# Shaping a nanobody against a MarR family regulator

The target is a MarR family EPS-associated transcriptional regulator from Nitrosomonadales.

Target sequence: MKKPLKSIDLDLHFRILHLLEDNPDISQREIARKLGISLGGVNYCLKALIDVGHIKIHNFNENPKKIGYLYLLTPKGISEKVKLTSGFLKRKMTEYHALRKEIDSLQSRLKV

Starting nanobody, numbered sequentially along its chain: QVQLVESGGGLVQAGGSLRLSCAASGYVDLLEGVGWYRQAPGKERELVAGIVLDLGVTYYADSVKGRFTISRDNAKNTVYLQMNSLKPEDTAVYYCAAAESPSAEEDYWGQGTQVTVSS

In silico complex, binder last:
Amino acid sequence: MKKPLKSIDLDLHFRILHLLEDNPDISQREIARKLGISLGGVNYCLKALIDVGHIKIHNFNENPKKIGYLYLLTPKGISEKVKLTSGFLKRKMTEYHALRKEIDSLQSRLKV
Amino acid sequence: QVQLVESGGGLVQAGGSLRLSCAASGYVDLLEGVGWYRQAPGKERELVAGIVLDLGVTYYADSVKGRFTISRDNAKNTVYLQMNSLKPEDTAVYYCAAAESPSAEEDYWGQGTQVTVSS
Repeated sequence: MKKPLKSIDLDLHFRILHLLEDNPDISQREIARKLGISLGGVNYCLKALIDVGHIKIHNFNENPKKIGYLYLLTPKGISEKVKLTSGFLKRKMTEYHALRKEIDSLQSRLKV
Repeated sequence: QVQLVESGGGLVQAGGSLRLSCAASGYVDLLEGVGWYRQAPGKERELVAGIVLDLGVTYYADSVKGRFTISRDNAKNTVYLQMNSLKPEDTAVYYCAAAESPSAEEDYWGQGTQVTVSS
């Protein structure tokens, strides 16, 4: 049974699930670069998502000249991504409104 | 700039066991996946087993499932293929291959090691 996660961890899990849905053959190093986190952090999150059954590794592609595989969202992983979407958006809207207030305050001081 | 060196091949009687090793050197931190392929005379090369390094997720071809085990030793940058209950049809040249990503075009390959299973 998966434990509750902090909101930061949930955002990271959402971003990884979202990224993998569009880029199933992405490297862990590229995930780290795109999300601005350490490679160790990516590895930890991928392990957690695999352990709870939200992603799997599939299609060690049968090309006789190269090795290949995919990070696929499972049906449970797709459902989890959908569930996480509203929370992710709420948190981002809260951040947006907070930044907007700060910017407006600073801009009004420049007019003075 | 990764080099792979296989070892552990040889002649063994049917029902026997062998352990293949794939030692990696160079910029090994770039590697994400390692696979063992085999090629018998007159046949296409086939993926036998694979592992996603650091995640520990493994894959096995149906023909070897339950008999072969892929594993790694992080301290030695070495991936192993334990082959048990060997059959004459397992006779092939076995190759280690490694990739930097799931879709990398720059796979690294070893020279191969011969495995011969006599009846």

All structures and effects here are computed, not measured, with each effect drawn from a comparison of predicted interfaces.

## 1. What do G50D, Y59R and P102Y do to the starting design?

They are expected to reduce affinity sharply, and no reliable pose emerges. Originally, the binder's CDR3 residue P102 nestles among target D25, I26, S27, Y69 and Y71, where tyrosine may be too bulky. The CDR2 changes also put charges beside target F60, so the cause is uncertain.

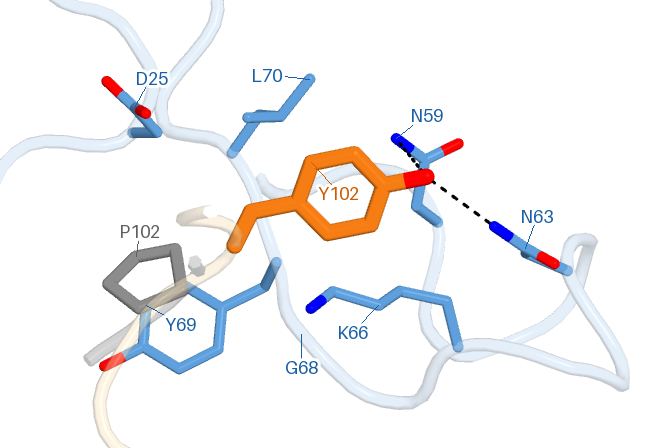
P102Y near target D25, G68 and Y69, with the old side chain gray, the new one orange and target residues blue. In every panel, a dashed line is a polar contact in that particular model; the text follows the consensus of the predictions, so the two can differ.

## 2. How do L30M and P102E fare?

A large drop in affinity is predicted, again without a trustworthy pose. CDR1's L30 only grazed target R29. P102E gives up a rigid ring and could bring a negative charge near target D25, making it the likelier, though unproven, cause.

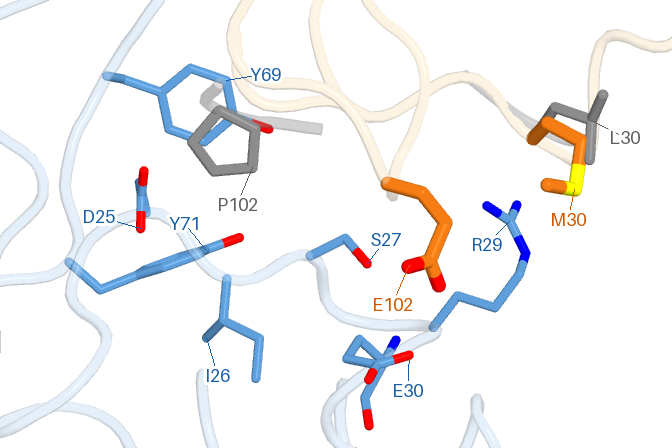
P102E and L30M, laid onto the earlier design's pose, near target D25, R29 and Y69.

## 3. What if CDR3 takes P102Y, S103R and D107P?

Affinity is expected to fall, and the pose is uncertain. Besides P102, these changes remove binder S103, which hydrogen-bonded to target D25, and D107, which bonded to the backbone of target I67. Arginine could in principle pair with D25, but it is much longer than serine.

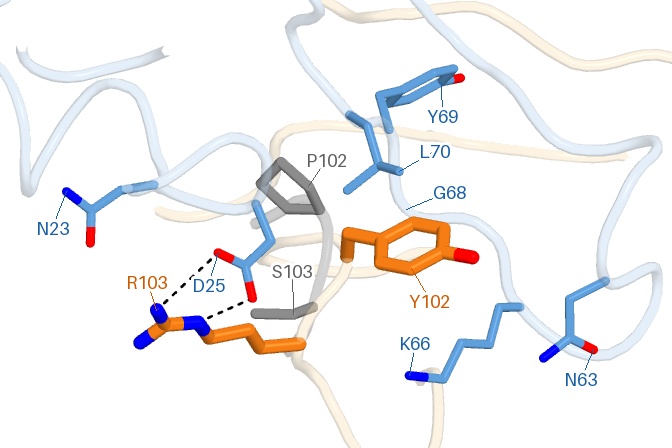
P102Y and S103R near target D25, K66 and Y69.

## 4. What comes of G35P with S103N?

The pair is predicted to reduce affinity, leaving no dependable pose. Binder G35, at the end of CDR1, barely reached target I67, and proline there may distort the backbone. Asparagine at 103 remains polar but might not reproduce serine's bond to target D25.

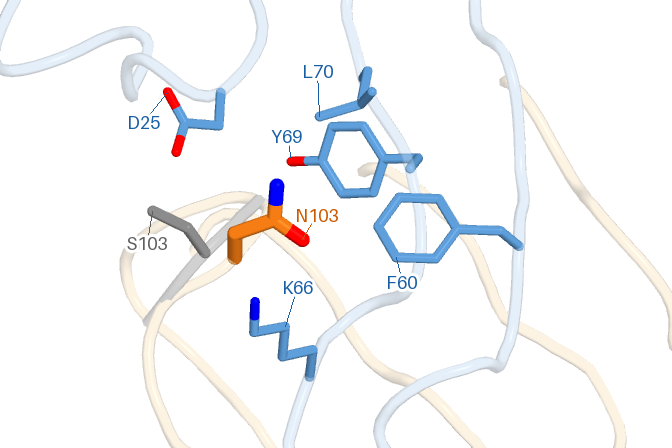
S103N with target D25, K66 and Y69.

## 5. Do V34M, D54N and V57Y make a difference?

Affinity is expected to stay about the same, so the starting design stands. CDR1's position 34 still only brushes target I67. In CDR2, Y57 covers target I50 and I57 as valine did, and the backbone at 54 adds a bond to target N43. Binder E32 gains a bond to target R29 but loses those to Y69 and Y71, so the effects may cancel.

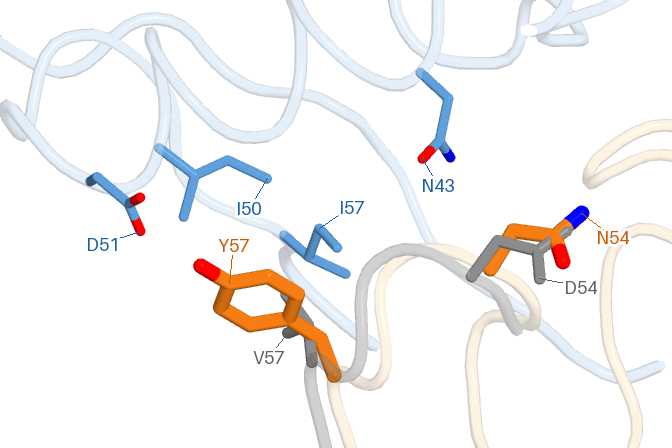
V57Y and D54N near target N43, I50 and I57.

## 6. What happens with G50Y and D54Y in CDR2?

Weaker binding is predicted, with no clear pose. Binder G50 lay just within reach of target F60, perhaps with little room for a ring. D54 bonded to target K47 through its backbone, which a tyrosine could also do.

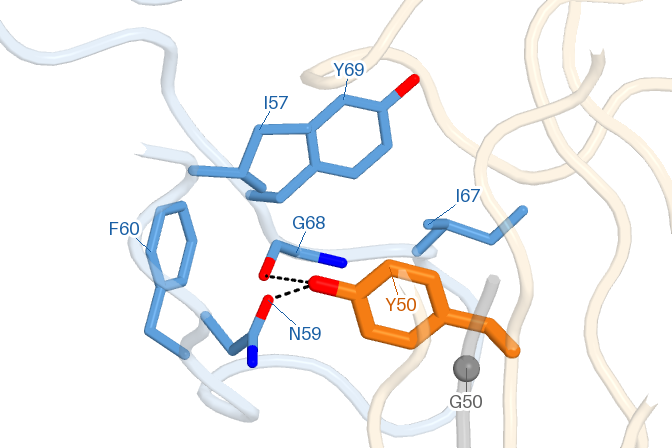
G50Y among target I57, F60 and Y69.

## 7. Where do G33I and A104K lead?

They are expected to enhance affinity, and this becomes the best design so far. CDR1's G33 hardly met the target, whereas isoleucine packs against target F60, I67, G68 and Y69. Filling that largely hydrophobic patch plausibly explains the gain, though neither change is tried alone.

In CDR3, K104 loses alanine's backbone bond to target K66, while D107 gains a salt bridge to that lysine. The improvement comes despite binder P102 losing its backbone bond to target Y69.

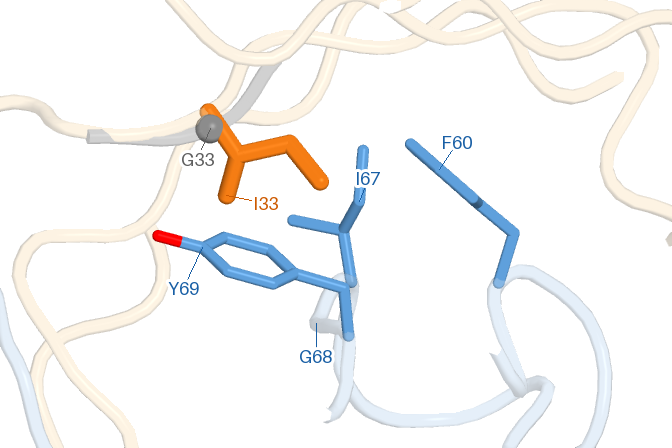
G33I with target F60, I67, G68 and Y69.

## 8. What do L30V, V57L and A99M bring?

Expected affinity drops steeply against the step 7 design, and no convincing pose remains. Binder L30 rested on target R29, binder V57 on target I57, and CDR3's A99 lay at the edge of target K66 and I67. The shorter valine may lose contact, or methionine may crowd the loop.

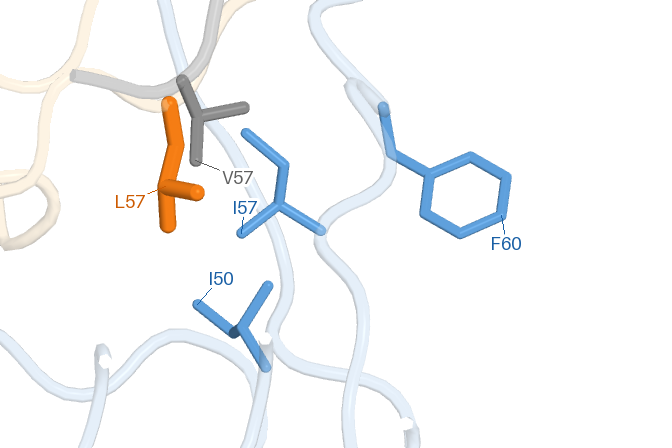
V57L near target I50, I57 and F60.

## 9. How about Y59L with D107E?

This pair is expected to reduce affinity. Binder Y59 packed on target F60 and hydrogen-bonded to N61; leucine meets target I57 and N59 instead, and binder I33 and L47 also lose F60. The longer E107 bonds to target I67's backbone but forfeits the K66 salt bridge. Either loss could matter.

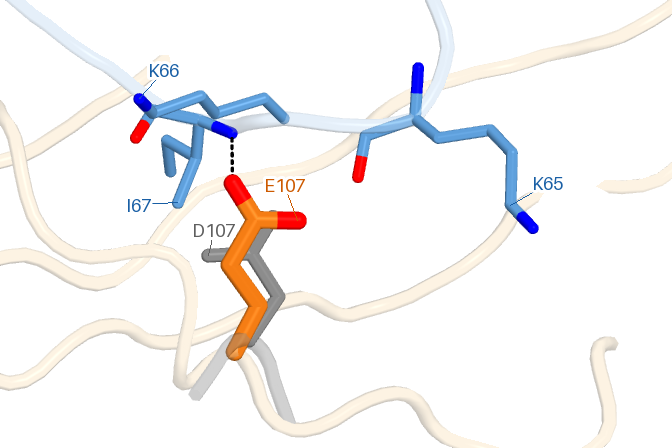
D107E beside target K65, K66 and I67.

## 10. What follows from D54N and Y59H?

Enhanced affinity is predicted, and both carry forward into the best design so far. Binder H59 keeps a ring against target F60 but gives up N61. N54 retains the backbone bond to target K47 and loses the one to N43. Binder E105 gains a backbone bond to target K66, yet these contacts do not clearly explain the improvement.

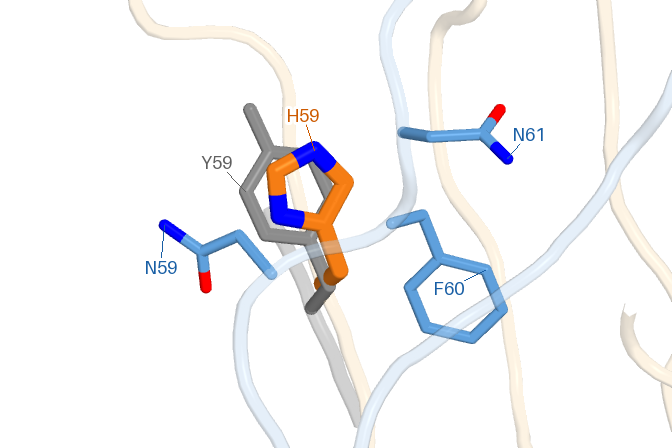
Y59H beside target N59, F60 and N61.

## 11. What is the effect of V52L and A99L?

Relative to step 10, they are expected to reduce affinity. CDR2's V52 touched target I57, F60 and Y69, and leucine loses F60. Binder L99 now packs on target I67, but bonds from binder E32, N54 and S101 to target R29, K47 and K66 disappear. The extra bulk may nudge the loops out of place.

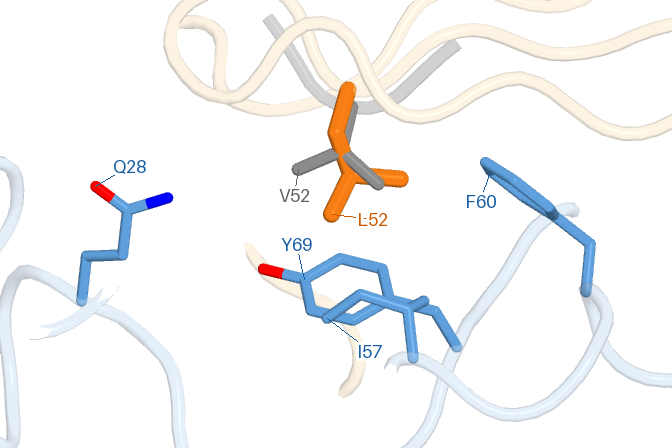
V52L among target I57, F60 and Y69.

## 12. How does the design take L55Q, S103W and D107W?

Predicted affinity falls heavily, and the pose cannot be trusted. CDR2's L55 lay against target L46, a hydrophobic contact less suited to glutamine. The tryptophans replace small polar groups that bonded to target D25, K66 and I67, and may not fit there.

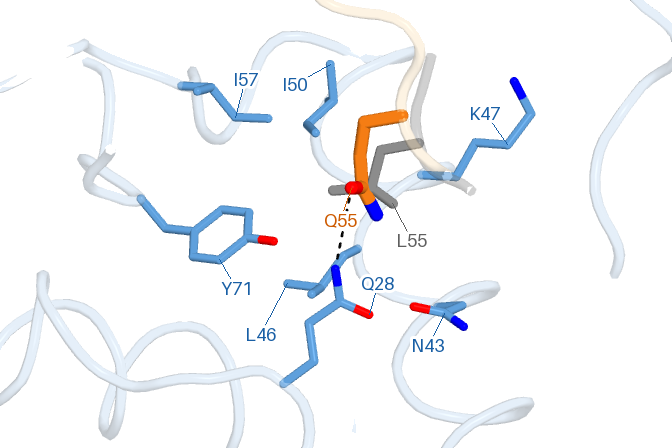
L55Q near target N43, L46 and K47.

## 13. What about N54Y, E100Y and D107E?

The expected result is reduced affinity. Binder Y54 keeps the backbone bond to target K47, but CDR3's Y100 loses glutamate's backbone bond to target R29 and finds no steady partner. E107 again lacks the salt bridge to target K66. Binder L30, S101 and E105 also lose backbone bonds, suggesting a wider shift.

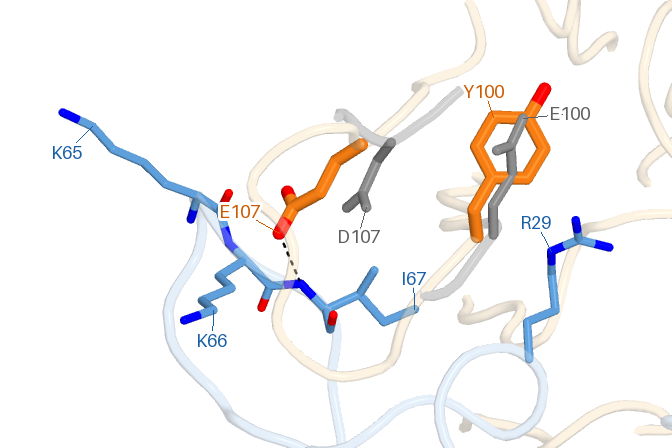
D107E and E100Y near target R29, K66 and I67.

## 14. What do V57L and K104E change?

Together they are expected to reduce affinity. Binder L57 adds target I50 to its contact with target I57, while position 104 only skims target K66 with either charge. The contacts leave the decline unexplained.

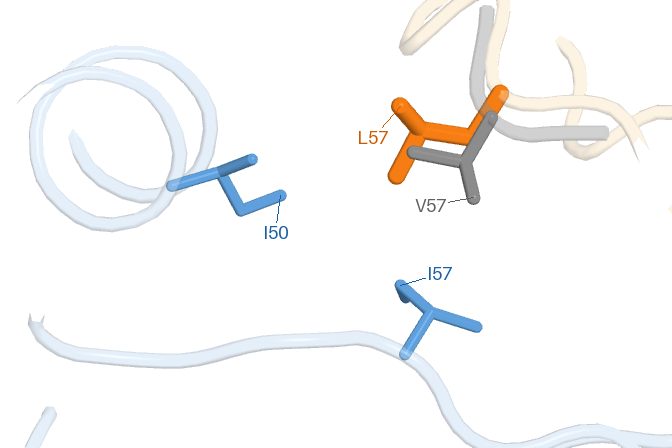
V57L with target I50 and I57.

## 15. How do H59Y, E106D and D107N work out?

They are expected to enhance affinity over step 10, giving a new best design so far. The restored binder Y59 packs on target F60 and regains its bond to N61. N107 gives up the K66 salt bridge but bonds to the backbones of target K65 and I67, a role that suits an amide, which can both donate and accept hydrogen bonds. Binder position 106 has no steady contact before or after, so the other changes are likelier contributors.

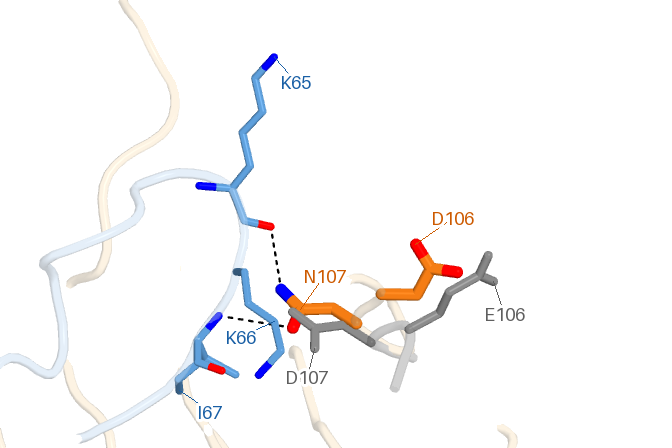
D107N and E106D near target K65, K66 and I67.

## 16. What results from V34M, V57Y and N107L?

Affinity is predicted to decline. Leucine's side chain cannot make N107's hydrogen bonds and only grazes target I67. Binder Y57 keeps target I57 but loses F60, and M34 remains marginal. Binder I33 also slips off target F60 and G68. Since V34M and V57Y were part of the neutral step 5, N107L is the main suspect.

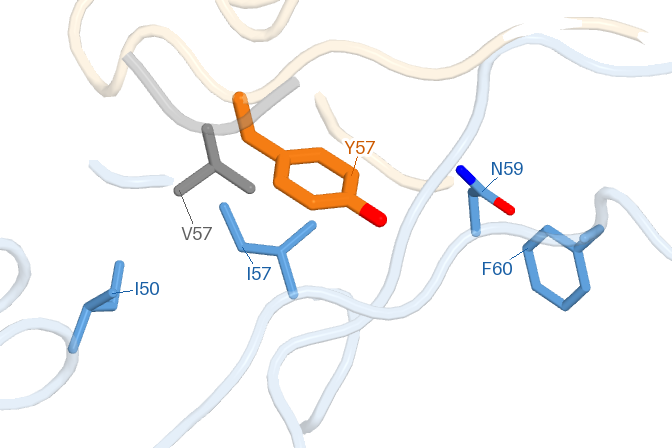
V57Y near target I50, I57 and F60.

## What the target asks of a binder

The best design overall comes from step 15 and carries G33I, D54N, A104K, E106D and D107N. It is expected to bind far more strongly than the start, though its interface is predicted with only moderate confidence.

Final sequence: QVQLVESGGGLVQAGGSLRLSCAASGYVDLLEIVGWYRQAPGKERELVAGIVLNLGVTYYADSVKGRFTISRDNAKNTVYLQMNSLKPEDTAVYYCAAAESPSKEDNYWGQGTQVTVSS

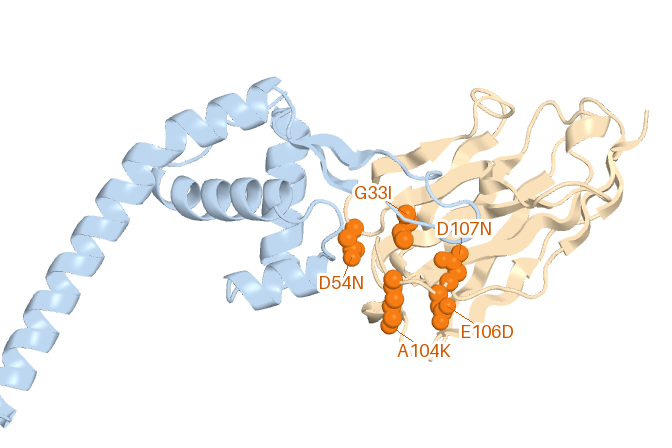
The final complex, with the target pale blue, the binder pale orange and side chains that differ from the start as orange spheres.

The predictions favor hydrophobic cover for target I57, F60, I67 and Y69, supplied by binder I33, V52, V57 and framework L47. They also favor a ring at binder 59 against target F60, and leucine at 55 against target L46.

Around this core, the favored contacts are mostly polar. Binder E32 pairs with target R29, the backbone at 54 bonds to target K47, and a short polar residue at 107, asparagine in the best design, holds the target's K65 to I67 loop. The compact binder residues P102 and S103 sit against target D25.

The predictions argue against replacing P102 or S103, enlarging binder positions 50, 52 or 99, and putting glutamate, proline or large hydrophobic residues at 107. Because every change came with others, these preferences remain inferences.